# Shaping a minibinder for a bacterial auxin-binding protein

Our target is a bacterial auxin-binding protein, or possibly one domain of it.

Target sequence: MRTLRTALAAVTSGALLTGCMLFARPPKDLDYSRTRASEGGRYRATIHPQGDTIPQGKLQRWTLHVETAAGAPVDSAAITVDVGMPQHGHGLPTKPRVTRALGHGDYLVEGMKFNMGGWWVVTFRVHADAGTDSVVFNLKL

The site is a patch of strands and loops. It includes the target's basic Lys58, Arg61, Lys95, Arg97 and Lys113, its acidic Glu110, and uncharged residues such as Leu59, Pro93 and Thr94.

We start from this 74-residue minibinder: PPYISLAHVRRIYDAFVDDDDIELLDYYLYYNEARGEQVLIIRYRYRNGGDEKYAVEFYDANGNAIPPEFYDAQ

Predicted structure:
Amino acid sequence: MRTLRTALAAVTSGALLTGCMLFARPPKDLDYSRTRASEGGRYRATIHPQGDTIPQGKLQRWTLHVETAAGAPVDSAAITVDVGMPQHGHGLPTKPRVTRALGHGDYLVEGMKFNMGGWWVVTFRVHADAGTDSVVFNLKL
Amino acid sequence: PPYISLAHVRRIYDAFVDDDDIELLDYYLYYNEARGEQVLIIRYRYRNGGDEKYAVEFYDANGNAIPPEFYDAQ
Repeated sequence: MRTLRTALAAVTSGALLTGCMLFARPPKDLDYSRTRASEGGRYRATIHPQGDTIPQGKLQRWTLHVETAAGAPVDSAAITVDVGMPQHGHGLPTKPRVTRALGHGDYLVEGMKFNMGGWWVVTFRVHADAGTDSVVFNLKL
Repeated sequence: PPYISLAHVRRIYDAFVDDDDIELLDYYLYYNEARGEQVLIIRYRYRNGGDEKYAVEFYDANGNAIPPEFYDAQ
């Protein structure tokens, strides 16, 4: 009869570990603003998804707007894109990149498909006349 | 569940077919012994600027996308 109590405790412990991984939550107090200053303060960037929400599981394009700290558009930047889920240690199934400079500080970003729900981090590394700096955006899907 | 439902497979398949910027190439199921469940694997093509690129996605038996690290030979 003592084995029933032990079995119930073991089942409860296993379920808790599985449940934690299934319902991972982002850190509190993350900044989800769509306009952010770069980490070194050289640039200010704004992301423009195609709609009011960012769809999960759909290939999509964004416009990235880049200004200097003084508000002047940055037109000749070399920009790389890194996207990942910090709590899962992996990136997108696709390879996002800037595919066109659109003028007036605007850049077309293609190749984004956020295939999982949760906390994503999108980092744009900007290299231009004001120097090299990174702008970091948080998403919750 | 150890096996993915037909409803989940259909929902996932339809999402890929309904995306005009994606071309579904292959999909198949296999039973992953280490996970104790079926995994759905989907290969597709997408455009990235003027270039066509390839991607692979993985779904567990609940129909949720999962990372590829259990298929590191991909």

Every swap is made in the binder, and each mutant is built on and compared with the best design so far, the incumbent. All structures and effects on binding are computed, and none is measured.

## 1. Tyr46 to Asp and Pro67 to Gln

Tyr46, on the binder's second strand, rests against the target's Leu59 and Thr94 and hydrogen-bonds to its Lys95 backbone. Pro67, in a loop, lies on the target's His90 and Met116. Under these swaps, the interface is predicted to become far weaker, with no reliable bound arrangement. Both trade a ring for a polar group, and we cannot apportion the blame.

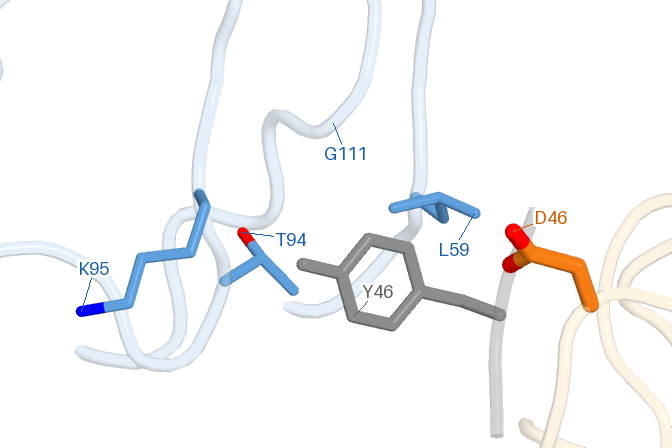
Tyr46 to Asp, overlaid on the incumbent's pose near the target's Leu59, Thr94 and Lys95, with the old side chain gray, the new one orange and target residues blue. Dashes in these pictures mark polar contacts in a single prediction; the discussion ignores those that don't recur across predictions.

## 2. Asp19 to Ile

From a binder loop, Asp19 hydrogen-bonds to the backbone of the target's Leu59. The likely effect of isoleucine is that predicted binding gets much weaker. The binder finds no convincing placement, perhaps because a hydrocarbon side chain cannot make that bond.

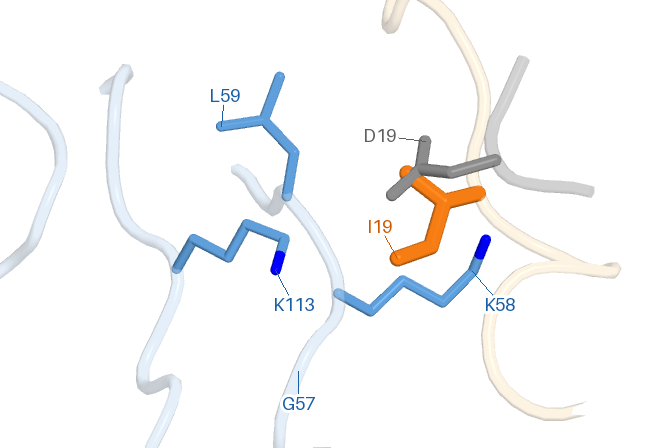
Asp19 to Ile, overlaid on the incumbent's pose beside the target's Gly57, Lys58 and Leu59.

## 3. Tyr46 to Leu

We return to the tyrosine that touches the target's Leu59, Thr94 and Lys95. It would seem that leucine leaves computed affinity far lower, and the binder's position uncertain. Hydrophobicity alone appears insufficient here: leucine lacks tyrosine's reach, flat ring and hydroxyl.

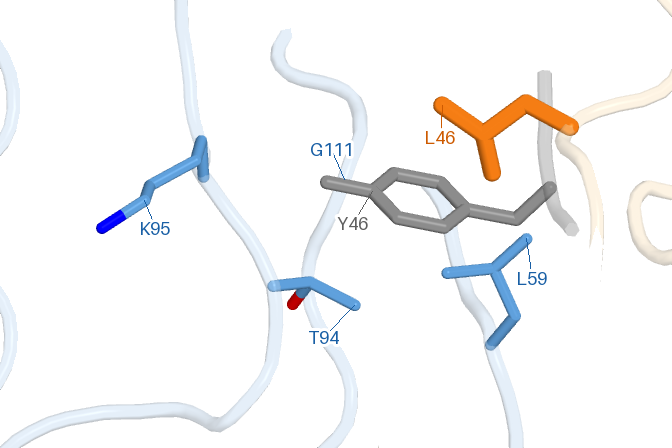
Tyr46 to Leu, overlaid on the incumbent's pose near the target's Leu59, Thr94 and Lys95.

## 4. Asp19 to Gln and Asn48 to Leu

Asp19 bonds to the target's Leu59 backbone. Asn48, on the second strand, hydrogen-bonds to the target's Lys95 and Arg97 and leans on Arg97 and Glu110. Under this pair, the modelled interface becomes stronger, and the mutant is our new incumbent.

Gln19 bonds to the backbones of the target's Gly57 and Leu59 and lies against Lys58. Leu48 gives up its hydrogen bonds but covers the target's Arg97, Thr99 and Glu110. The binder's Tyr46 switches its bond to the target's Thr94 backbone, Ala55 meets the target's Pro93, and Asp51 loses its salt bridge to the target's Arg97. Glutamine's reach, leucine's packing or both could explain the gain.

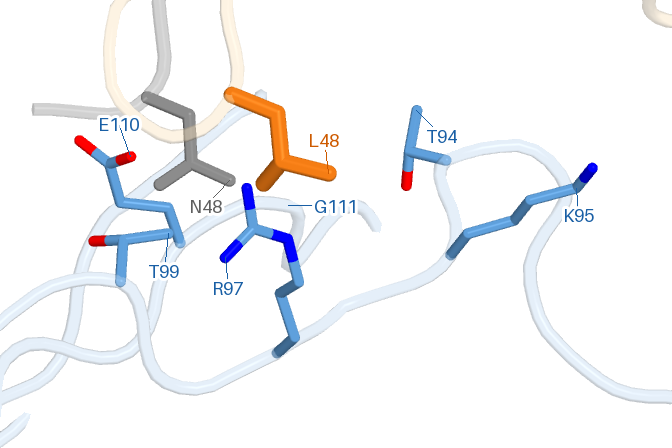
Asn48 to Leu, with the target's Arg97, Thr99 and Glu110.

## 5. Phe16 to Asp

Phe16, on the binder's first helix, presses against the target's Lys113. The expected effect of aspartate is that binding gets much weaker, and no dependable complex emerges. An acid near lysine sounds attractive, but the ring probably serves to cover the lysine's hydrocarbon stem.

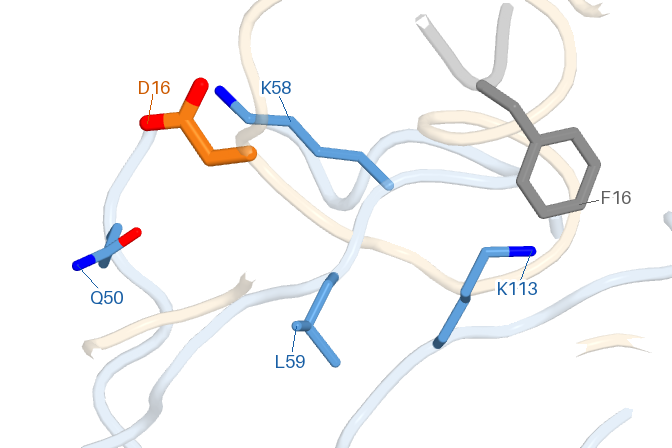
Phe16 to Asp, overlaid on the incumbent's pose near the target's Lys58, Leu59 and Lys113.

## 6. Phe16 to Trp

Now that ring on the target's Lys113 grows larger. It would seem that tryptophan leaves predicted affinity lower. Trp16 still touches Lys113, so the contacts don't explain the drop, though the extra bulk may fit less well.

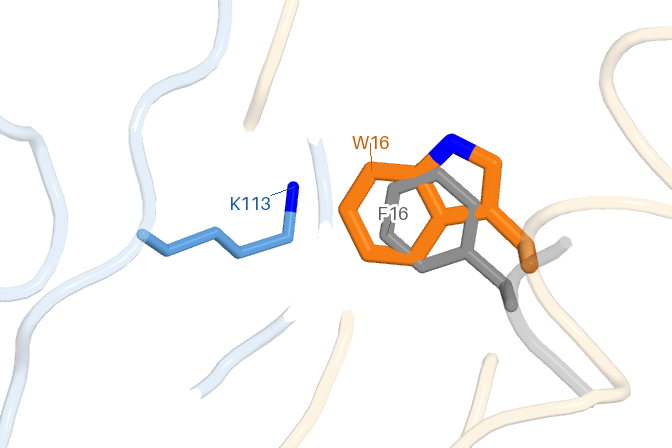
Phe16 to Trp, beside the target's Lys113.

## 7. Val56 to Arg

Val56, on the binder's third strand, only grazes the target's Pro93. Under this swap, the computed interface becomes neither stronger nor weaker, so the incumbent stays. Arg56 is just as marginal, although the binder's Ala65 picks up the target's Met116. The position is probably too peripheral to matter much.

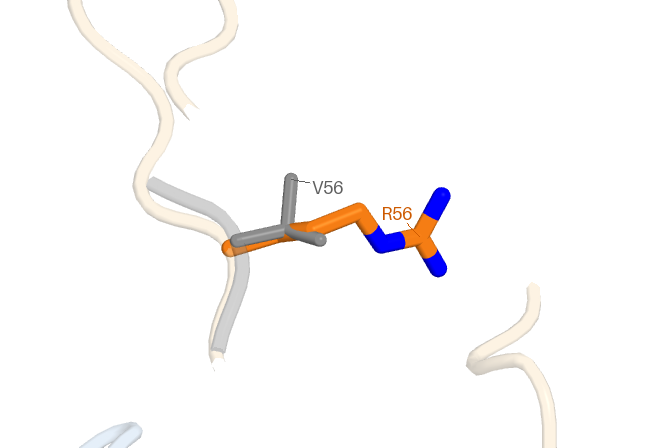
Val56 to Arg, with no target residue near enough to draw.

## 8. Leu48 to Glu

Leu48 covers the target's Arg97, Thr99 and Glu110. The likely effect of glutamate is that modelled binding gets weaker. Yet Glu48 forms a salt bridge with the target's Arg97, as does the binder's Asp51. Against that, Glu48 leaves the target's Thr99, the binder's Tyr44 leaves its Thr94, and the binder's Lys53 sits near the like-charged Arg97. Placing an acid against the target's Glu110 may also offset the new attraction.

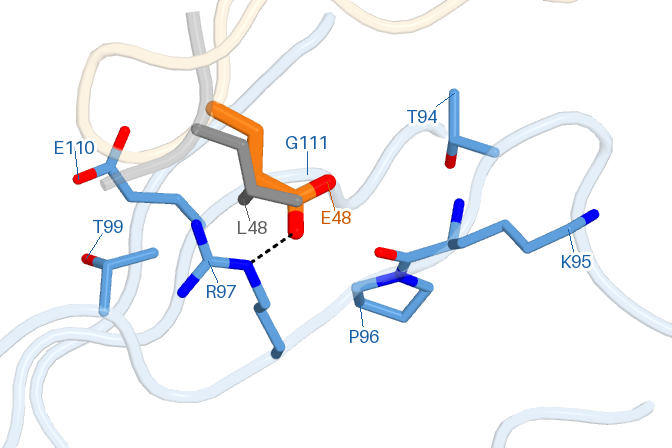
Leu48 to Glu, with the target's Arg97, Thr99, Glu110 and Gly111.

## 9. Pro67 to Leu

In the incumbent, the loop residue Pro67 rests on the target's His90. It would seem that leucine leaves predicted affinity about where it was, and we keep proline. The binder shifts, but Leu67 still meets His90, suggesting that either nonpolar side chain will serve.

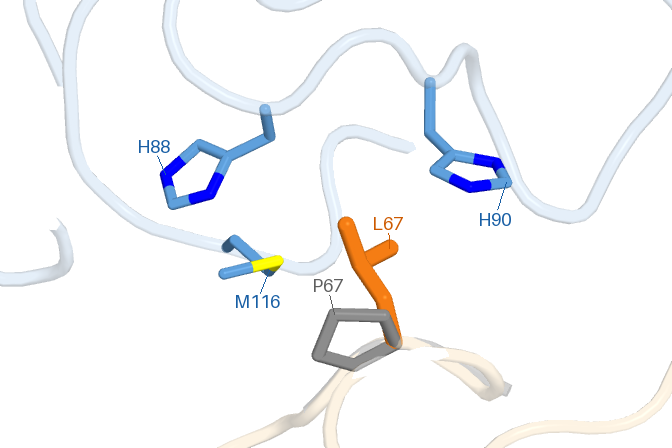
Pro67 to Leu, with the old binder overlaid on the new pose near the target's His88, His90 and Met116.

## 10. Tyr46 to Ile and Leu48 to Ser

On the second strand, Tyr46 contacts the target's Leu59 and Thr94, while Leu48 contacts its Arg97, Thr99 and Glu110. Under these swaps, the interface is predicted to become far weaker, with no trustworthy docking. Losing the tyrosine could be enough, given mutant 3, but serine's part is not isolated.

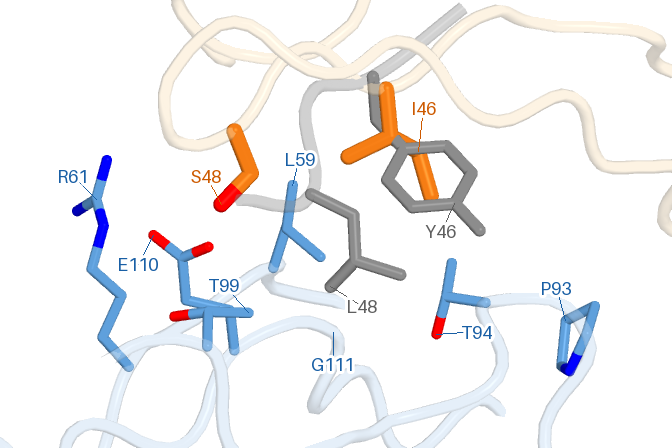
Tyr46 to Ile and Leu48 to Ser, overlaid on the incumbent's pose near the target's Leu59, Thr94, Thr99 and Glu110.

## 11. Phe16 to Met and Leu48 to Tyr

Phe16 lies on the target's Lys113, and Leu48 on its Arg97, Thr99 and Glu110. The expected effect of the pair is that binding gets weaker. Met16 hardly reaches Lys113. Tyr48 keeps leucine's partners, adds the target's Gly111 and bonds to its Lys95 backbone, while the binder's Gly49 loses a backbone bond to Glu110. The binder's Lys53 again approaches the target's Arg97. This mutant alone cannot tell us which swap is costly.

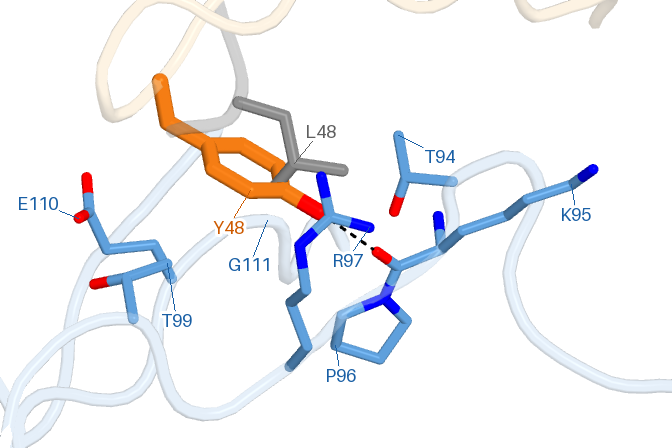
Leu48 to Tyr, with the target's Lys95, Arg97, Thr99 and Glu110.

## 12. Leu48 to Tyr

This time only the leucine on the target's Arg97, Thr99 and Glu110 changes. It would seem that tyrosine leaves computed affinity essentially unchanged, so leucine stays. Tyr48 makes the same contacts as before. The binder regains Asp51's salt bridge but loses the Gly49 bond and Tyr44's packing, plausibly an even trade. That points to Met16 as the liability in mutant 11.

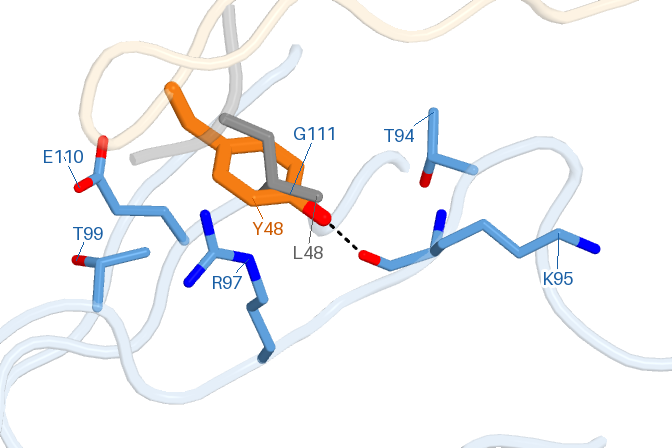
Leu48 to Tyr, beside the target's Lys95, Arg97, Glu110 and Gly111.

## 13. Glu57 to Trp

Glu57, on the binder's third strand, forms a salt bridge with the target's Lys113 and touches its Pro93 and Asn115. Under this swap, the modelled interface becomes much weaker, and the binder has no well-defined seat. The lost charge, the added bulk or both may be responsible.

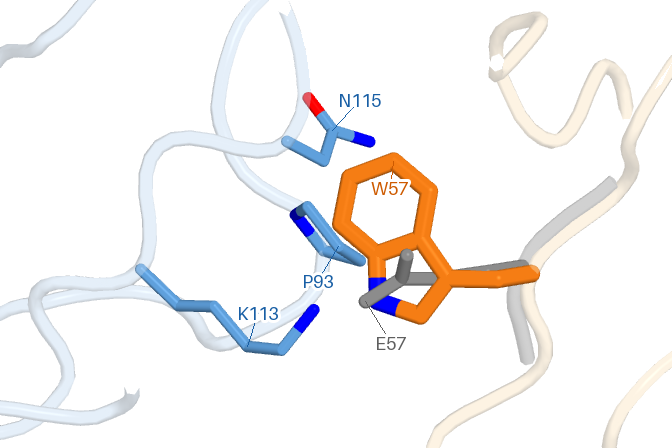
Glu57 to Trp, overlaid on the incumbent's pose near the target's Pro93, Lys113 and Asn115.

## 14. Gln19 to Arg and Asp21 to Asn

Gln19 bonds to the target's Gly57 and Leu59 backbones and lies on its Lys58. In the same binder loop, Asp21 pairs with the target's Arg61. The likely effect is that predicted binding gets far weaker, leaving no credible complex. Together the swaps make this loop more positive, which probably suits its basic neighbors poorly, though neither is tested alone.

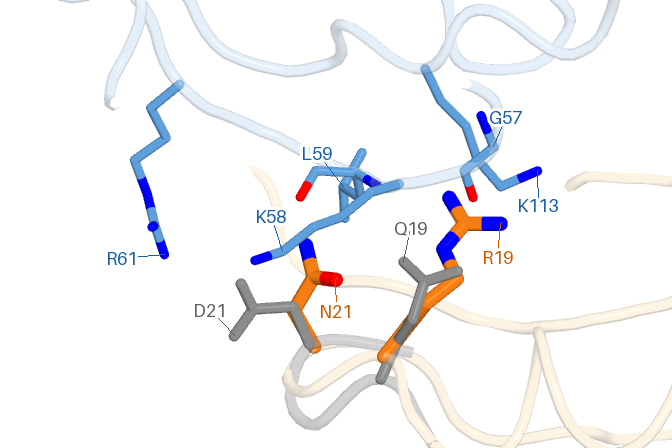
Gln19 to Arg and Asp21 to Asn, overlaid on the incumbent's pose near the target's Lys58, Leu59 and Arg61.

## 15. Lys53 to Glu

Lys53, on the binder's third strand, has no consistent contact with the target. It would seem that glutamate leaves predicted affinity higher, and this mutant becomes the incumbent.

Glu53 merely brushes the target's Lys95. The binder's Asp51 recovers its bridge to the target's Arg97, Tyr46 bonds to the target's Lys95 backbone again, and Ala55 leaves the target's Pro93. That bridge also returns in mutants 8, 11 and 12 without a net gain, so the likelier explanation is a better charge match with this basic patch.

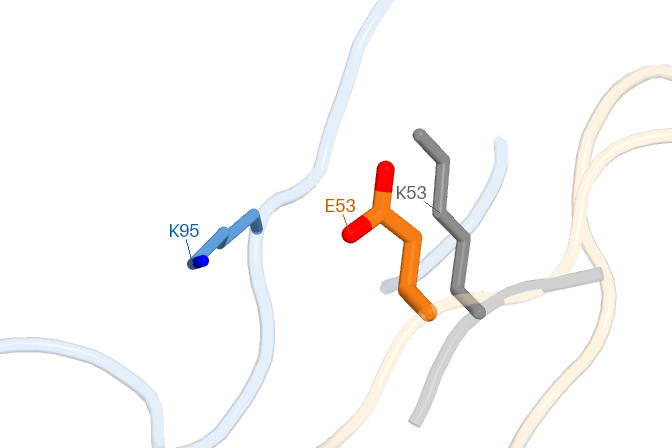
Lys53 to Glu, beside the target's Lys95.

## 16. Arg47 to Leu

Arg47, on the second strand, skims the target's Leu59. Under this swap, the computed interface becomes neither stronger nor weaker, and the incumbent stands. Leu47 lightly touches the target's Glu110, and the binder's Leu48 gains a backbone bond to the target's Arg97. Removing a positive charge apparently does not help everywhere.

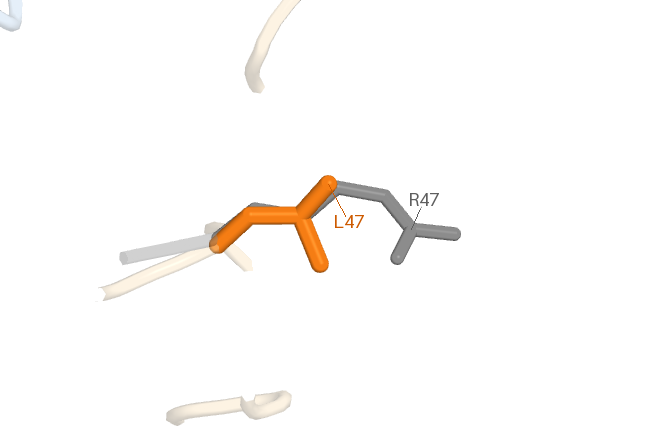
Arg47 to Leu, with no target residue close enough to show.

## What this target wants

The best design is mutant 15, carrying Asp19 to Gln, Asn48 to Leu and Lys53 to Glu. It is predicted to bind far better than the start, with a confidently modelled interface.

Final sequence: PPYISLAHVRRIYDAFVDQDDIELLDYYLYYNEARGEQVLIIRYRYRLGGDEEYAVEFYDANGNAIPPEFYDAQ

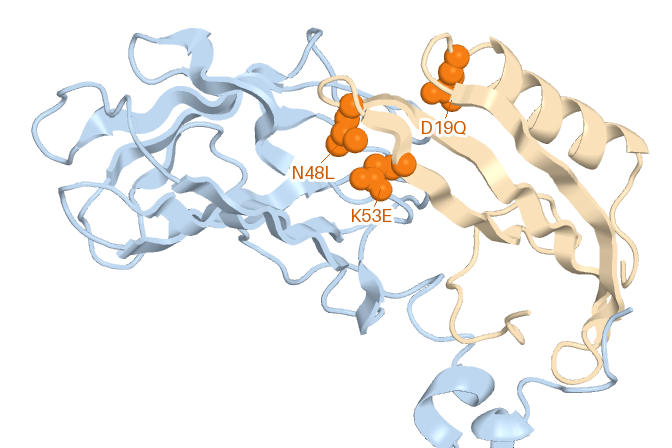
The final complex, with the target pale blue, the binder pale orange and side chains changed from the start as orange spheres.

The predictions favor two particular rings on the binder: Phe16 against the target's Lys113, and Tyr46 against its Leu59 and Thr94. They favor a neutral hydrogen-bonding glutamine at binder position 19 together with leucine at 48, where tyrosine does about as well.

Around these, the preferred design has acids: Asp21 for the target's Arg61, Asp51 for its Arg97, Glu57 for its Lys113, and Glu53 near its Lys95. The evidence is most direct for Glu53 and Glu57. Binder positions 47, 56 and 67 each tolerate the single swap tried there.

The predictions argue against replacing either ring, putting isoleucine at 19 or tryptophan at 57, and making the loop at 19 and 21 more positive. And basic as the site is, acids fare poorly at binder positions 16 and 48, where uncharged packing seems to matter more.